Designing a minibinder against ribosomal protein bL25

A protein surface that mixes oily side chains with charged ones poses an awkward chemical problem. A partner must cover the nonpolar patches closely without stranding charges or backbone groups away from water. The target here, large ribosomal subunit protein bL25 from Enterobacterales, offered such a surface, with isoleucines, aromatic rings and prolines set among lysines across helices, strands and loops.

The target sequence, possibly one domain of the protein, was: MLTINTIERNKLGKRNSRKLRRNNKIPAVLYKNKENPIHITLIHDEIINKKNKKDFFEPLNLIVNNKKIKAKIKEIQYHPFKPKLIHIDFIIIN

The starting design, a helical minibinder of 70 residues, was: GEGERKRVMKQLKALYKKIKAAGSPSKAQLMETARLYFAARRLAKESDEFRRQVDEIMFKFALLREEINQ

Computed backbone of the complex, before any changes:
């Protein structure tokens, strides 16, 4: 099962998201059932990597504040013209 | 519907193969990839299975673009 390190973020909004992307980071959201979502940041090179091609779309672990959270991809938004991911939505499973 | 989803996915896969074989995308291929992606996103609302397939092929495009830029 793939494990991905994340950084919880408290700065939100379009301006912050653009700043993250300029710095090789991907804004993401981890949705919890009936609770406020967790806003996280991913590192582009840790995501866009051949080693992840097979397992990224299967259930995976997100490390958030040193805790493993089992999740899966809910949706990805890709940049249509640049090799960049705009946003990733995860949903907690189990 | 299902027919259009299959057509769009076939076109995305064919375009991926052409770009990979050429080693880089032409300007026209970038525009066509964008057009197909927007169509695929709209159609993905119809089927979670298709949404996953779209995310998977687009991940392959991202990997390819990363390799080309290096």
């Amino acid at each position: 099962m793939l494990t991905i390190n994340t950084i919880e973020r408290n700065k939100l909004g379009k301006r912050n998201s653009r700043k993250l992307r300029r710095n090789n980071k991907i804004p993401a959201v981890l949705y919890k059932n009936k609770e406020n979502p967790i806003h996280i940041t991913l590192i582009h090179d840790e995501i866009i990597n051949k080693k992840n091609k097979k397992d990224f779309f299967e259930p995976l672990n997100l490390i958030v504040n040193n805790k493993k959270i089992k999740a899966k991809i809910k949706e990805i938004q890709y940049h249509p013209f640049k090799p960049k991911l705009i946003h990733i939505d995860f949903i907690i499973i189990n | 519907g299902e027919g259009e989803r299959k057509r769009v996915m076939k076109q995305l896969k064919a375009l991926y193969k052409k770009i990979k074989a050429a080693g880089s995308p032409s300007k026209a291929q970038l525009m066509e990839t964008a057009r197909l992606y927007f169509a695929a996103r709209r159609l993905a609302k119809e089927s979670d299975e298709f949404r996953r397939q779209v995310d998977e092929i687009m991940f392959k495009f991202a990997l390819l673009r990363e390799e080309i830029n290096q």

All structures and all shifts in binding described here were computed, and none was checked by experiment. Each variant was made from the running best, initially the starting design, and compared with it.

The first variant carried F38V. In the binder's second helix, F38 had rested against the target's P80. The variant ranked about level, and the running best was unchanged. Valine made no lasting contact with the target, while the binder's R41 gained a salt bridge to the target's E75. The ring's contact with P80 therefore seemed dispensable.

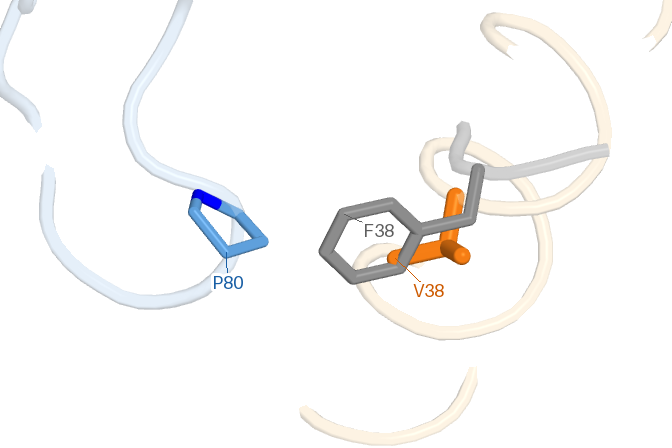
The F38V change beside the target's P80, with the old side chain gray, the new one orange and target residues blue. These views use one predicted model apiece and draw its polar contacts as dashes; the text follows the consensus of the predictions, so the two can differ.

One turn earlier in that helix, A34E replaced an alanine that lay against the target's loop residues P80 and F81. This variant ranked far lower. Glutamate still touched both, but the binder's F38 left P80, and the backbone of its F59 lost a hydrogen bond to the target's Y78. A longer, charged side chain probably fitted poorly against the nonpolar loop and disturbed the surrounding interface.

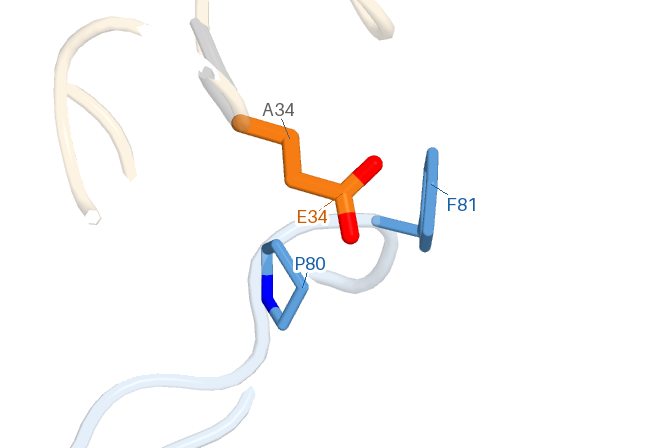
A34E with the target's P80 and F81.

The next variant combined A34R with K60R and R65H in the third helix. Besides the loop contact of A34, these affected K60, which lay against the target's similarly charged K53, and R65, which touched P83 and hydrogen-bonded to the backbone of F81. By the model, it was much less likely to bind. No reliable complex emerged, so the contacts offered no explanation, although arginine may have been too large for position 34.

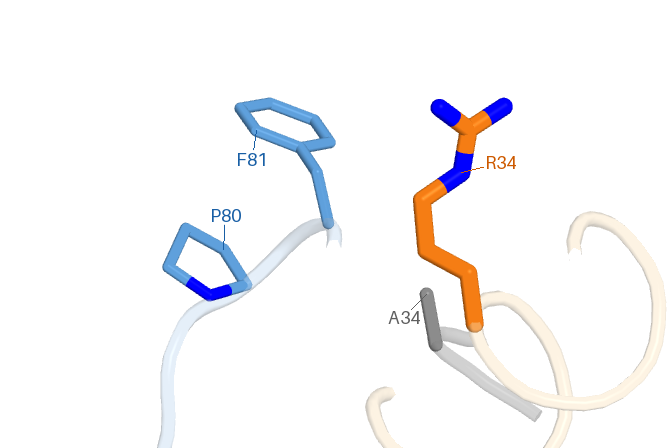
A34R with the target's P80 and F81.

A34L placed a larger nonpolar residue where alanine had met the target's P80 and F81. It ranked far lower, and the model could not settle on a bound arrangement. Since uncharged leucine failed as glutamate had, lack of room was the likelier common cause.

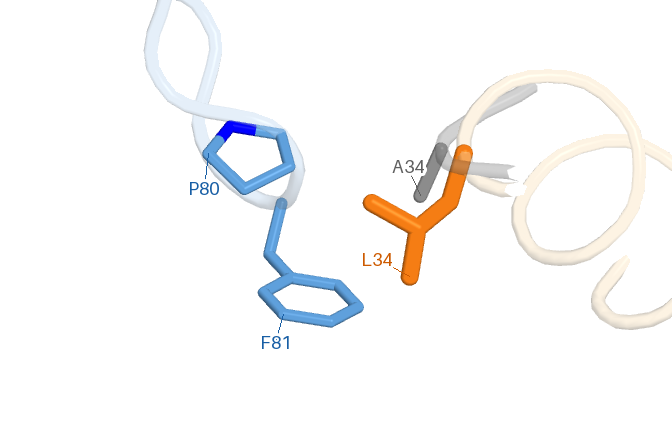
A34L with the target's P80 and F81.

A34V, Y37L and A62P were then tried together. A34 had faced the same loop, Y37 had lain against the target's Y78 and hydrogen-bonded to its backbone, and A62 had touched the target's I48. The ranking fell steeply, and no dependable placement was found. Each change was suspect: valine added bulk, leucine could not make the side-chain hydrogen bond, and proline tends to break helices.

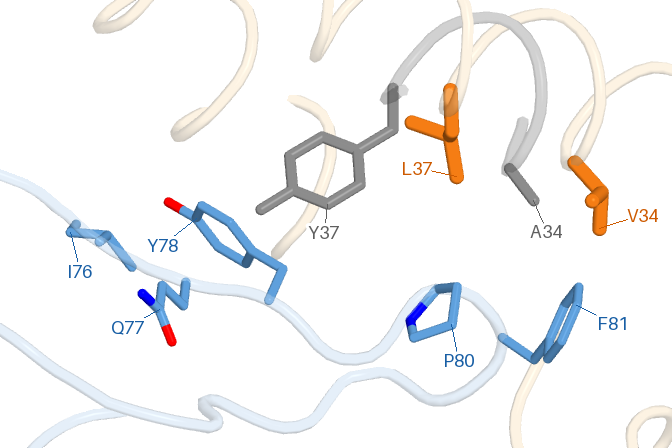
A34V and Y37L near the target's Y78, P80 and F81.

Another variant joined R41H, D55E and E66T. R41 had touched the target's Q77, and E66 had sat near its similarly charged D45. D55 had contacted F57 and I76, with its own backbone hydrogen-bonded to Y78. This design was far less likely to bind, by the model. Its position on the target was too uncertain to show which change was responsible.

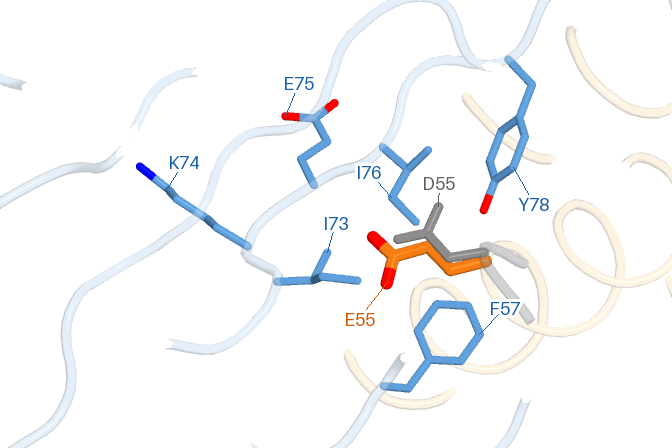
D55E near the target's F57, I76 and Y78.

R52L, R65I and N69Q came next. R52 had met the target's F57, hydrogen-bonded to its backbone and formed a salt bridge with E58. R65 had engaged the F81 backbone and P83, which N69 only grazed. The variant ranked much lower. L52 and Q69 found no stable partners, and I65 kept only the contact with P83. Losing the arginines' polar bonds was a plausible cause, though no change was tested separately.

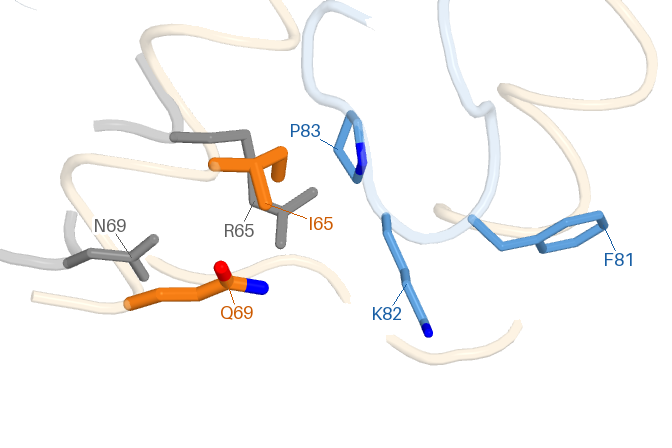
R65I and N69Q near the target's F81, K82 and P83.

Y37E exchanged the tyrosine that had packed on the target's Y78 and bonded to its backbone. On its own, this change sent the ranking far down and left no credible complex. Glutamate has no ring for packing and, when charged, cannot donate a hydrogen bond, so it probably served neither of tyrosine's roles.

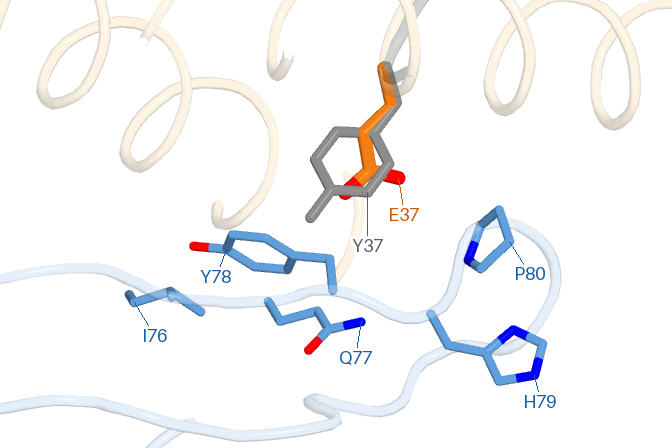
Y37E, laid onto the earlier design's pose, near the target's Q77, Y78 and P80.

The following variant carried M31A, D55N and A62L. M31 had only brushed the target's F81, D55 had contacted F57, I76 and Y78, and A62 had touched I48 alone. It ranked higher and became the running best, with all three changes carried forward. A31 and N55 largely repeated the old contacts, but L62 reached the target's I48, Y78, P83, K84 and L85. The binder's E66 also left the vicinity of D45 and settled against I48. Leucine filling a mostly nonpolar hollow was the most visible explanation, although the changes were never separated.

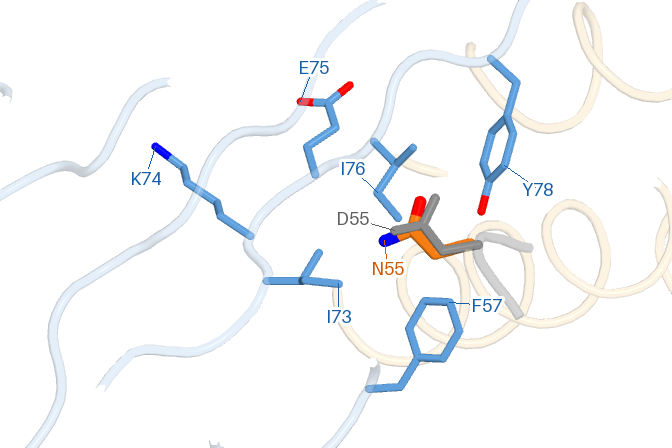
D55N near the target's F57, I76 and Y78.

Y37F, N55A and L62I were made on this new background. Y37 had bonded to the target's Y78 backbone, N55 had lain against F57 and I76, and L62 had occupied the hollow between I48 and L85. The result ranked far lower, with no trustworthy bound structure. Removal of the tyrosine hydroxyl, loss of the asparagine amide or isoleucine's branching near the backbone could each have contributed.

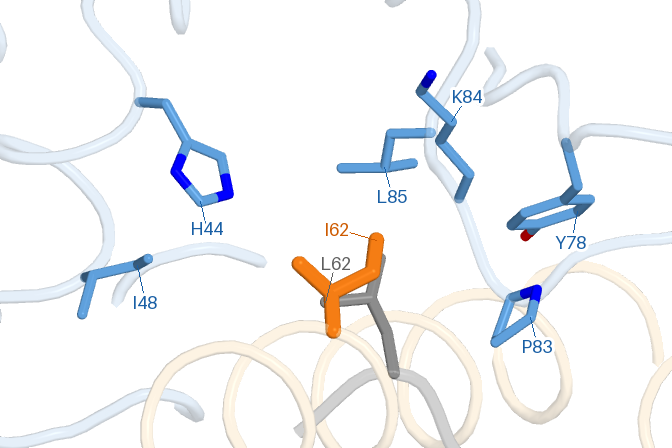
L62I among the target's I48, Y78, P83, K84 and L85.

R51Q, F59I and K60I all altered the third helix. R51 had hydrogen-bonded to the target's K74 backbone and touched E75. F59 had nestled among I47, I48, K53, F56 and F57, and K60 had lain against K53. The model judged this variant much less likely to bind. Q51 lost the hydrogen bond, I60 made no regular contact, and I59 packed only on F57 and Y78. Isoleucine probably underfilled the ring's pocket, though the other losses may also have mattered.

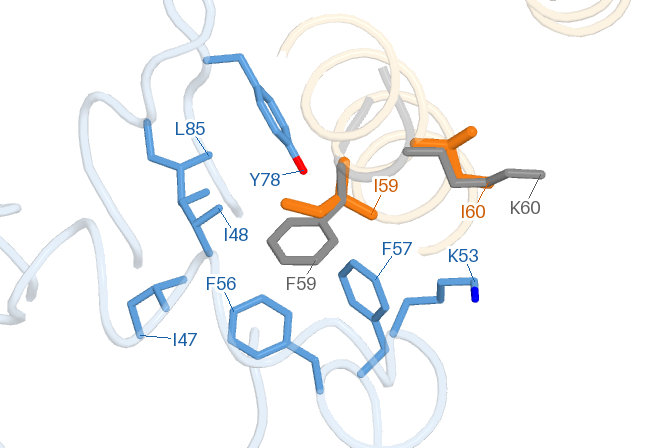
F59I and K60I near the target's I47, I48, K53, F56 and F57.

Y37F appeared again, now with E56F and E67D. Y37 had engaged the target's Y78, E56 had touched F57, and E67 had formed a salt bridge with K50. The ranking dropped sharply. F56 and D67 on the binder preserved their predecessors' contacts, whereas F37 lost Y78 and merely skimmed P80. The binder's A34 and F38 also left P80, and R65 lost its hydrogen bond. This pointed to the missing hydroxyl, without isolating it.

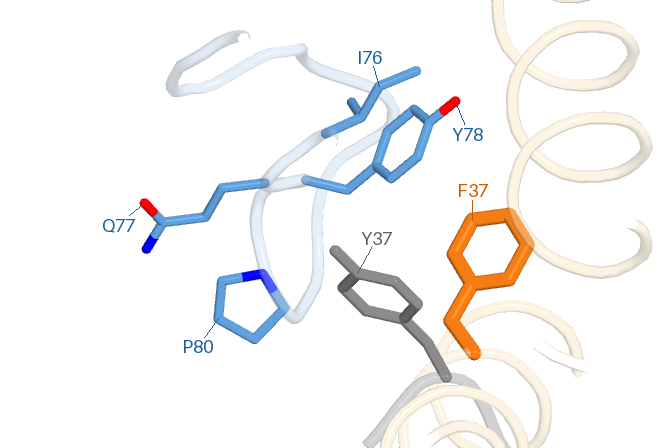
Y37F near the target's Y78 and P80.

F59A, K60N and R65K were combined next. F59 had filled the pocket beside the target's F56 and F57, K60 had touched K53, and R65 had bonded to the F81 backbone. This variant ranked far below the running best, and its placement was unresolved. Alanine would have left the pocket largely empty, a likely cost that could not be separated from the other changes.

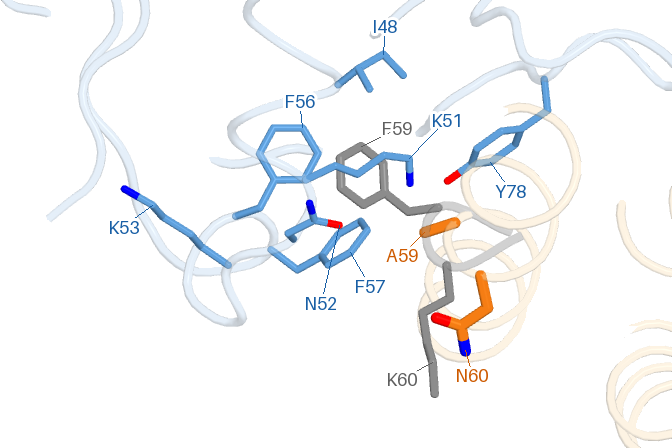
F59A and K60N near the target's I48, K53, F56 and F57.

F59Y added a hydroxyl to the ring that sat among the target's I47, I48, K53, F56 and F57. It ranked about the same and was not carried forward. Tyrosine kept most of the packing and hydrogen-bonded to the backbones of I47 and N49. Those bonds may only have repaid the cost of taking the hydroxyl out of water.

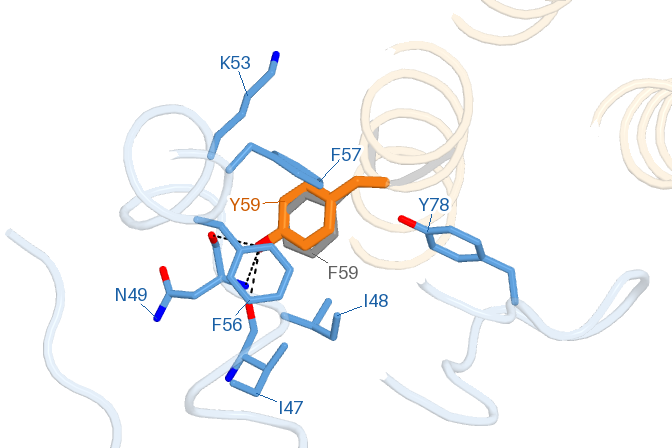
F59Y among the target's I47, N49, F56 and F57.

E56I replaced a glutamate that had leaned on the target's F57. The ranking hardly moved, so the running best stood. Isoleucine touched the same ring, suggesting that this contact depended little on charge.

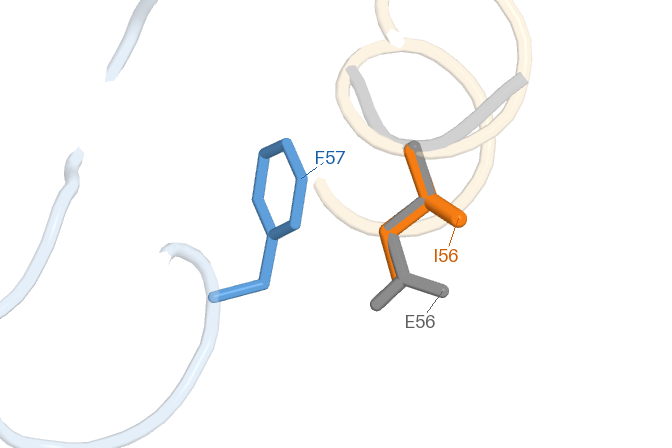
E56I beside the target's F57.

F59M, L62N and L63Q changed neighboring nonpolar residues together. F59 and L62 had filled their respective pockets, while L63 had lain along the target's I48, N49, K50 and K53. By the model, binding became far less likely. M59 shifted toward K51 and L85, N62 hydrogen-bonded to K51 while keeping Y78 and P83, and Q63 touched only N52. All had left the target's I48, so a new polar bond apparently did not compensate for the lost nonpolar packing.

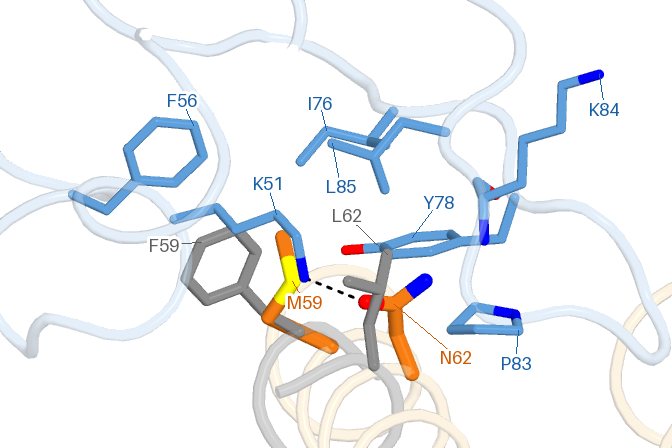
F59M and L62N near the target's K51, F56, Y78, P83 and L85.

Y37W enlarged the ring that had packed on the target's Y78 and bonded to its backbone. The variant ranked much lower. Yet tryptophan retained both interactions and added a contact with Q77, so the contacts did not explain the result. The position may have required tyrosine's particular shape as well as a hydrogen-bond donor.

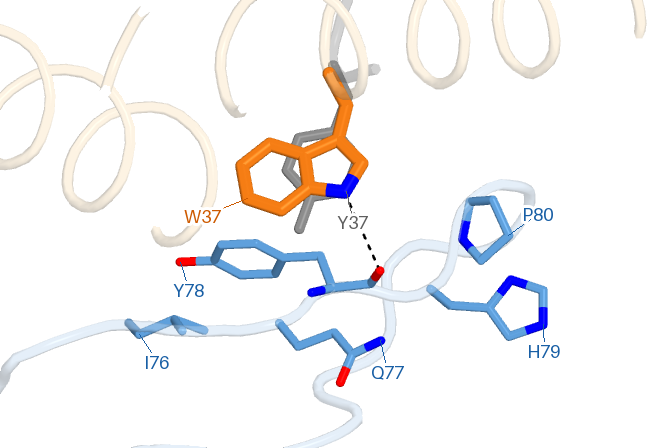
Y37W near the target's Q77 and Y78.

E66I replaced a glutamate that, in the running best, lay against the target's I48. This variant ranked higher and became the new running best. Isoleucine touched both I48 and P83. The binder's F59 traded packing on I48 for packing on Y78, and its K60 moved away from the target's K53. A nonpolar side chain probably suited this oily edge better than a carboxylate had.

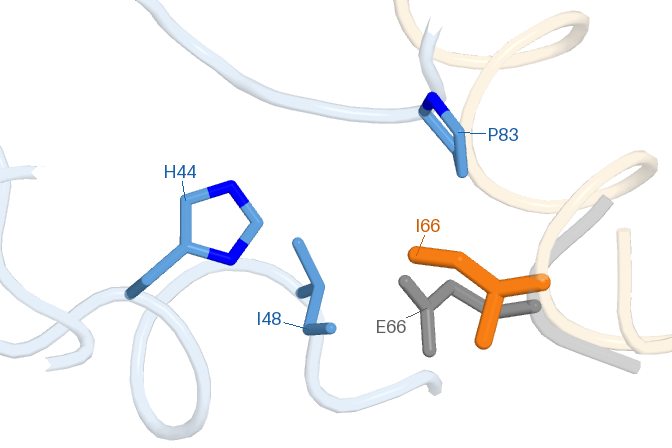
I66, introduced by E66I, near the target's H44, I48 and P83.

R51K exchanged an arginine that had touched the target's K74 and E75 and hydrogen-bonded to the K74 backbone. It ranked lower and was set aside. Lysine formed a salt bridge with E75 but lost the backbone bond, and the binder's N55 lost its own bond to the I76 backbone. Positive charge alone seemed insufficient, perhaps because arginine's longer reach and flat, multi-donor tip suited this strand.

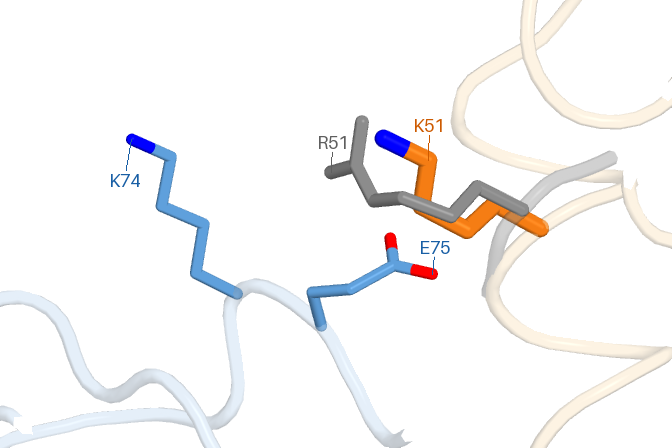
R51K beside the target's K74 and E75.

The best design overall carried M31A, D55N, A62L and E66I. It ranked far higher than the starting design, and its interface was predicted with confidence.

Its sequence was: GEGERKRVMKQLKALYKKIKAAGSPSKAQLAETARLYFAARRLAKESDEFRRQVNEIMFKFLLLRIEINQ

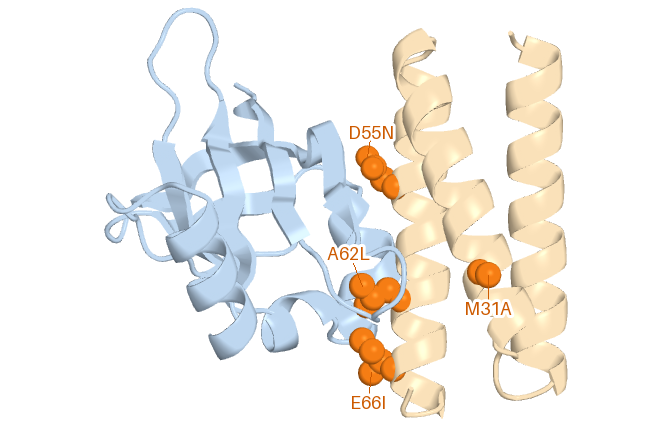
The final complex, with the target pale blue, the binder pale orange and side chains that differ from the start as orange spheres.

For this target, the predictions favored a nonpolar core on the binder's third helix: an aromatic ring at position 59 against the target's F56 and F57, leucine at 62 in the hollow by Y78, P83 and L85, and isoleucine at 66 over I48 and P83, with L63 alongside. Around that core they favored hydrogen bonds to the target's backbone, from Y37 to Y78, R51 to K74, N55 to I76 and R65 to F81, although the evidence for positions 55, 63 and 65 came only from combined changes. Positions 38 and 56 each tolerated a substitution. The predictions argued against anything larger than alanine at 34, against replacing tyrosine at 37 or arginine at 51, and, less directly, against small or polar residues in place of F59 and L62.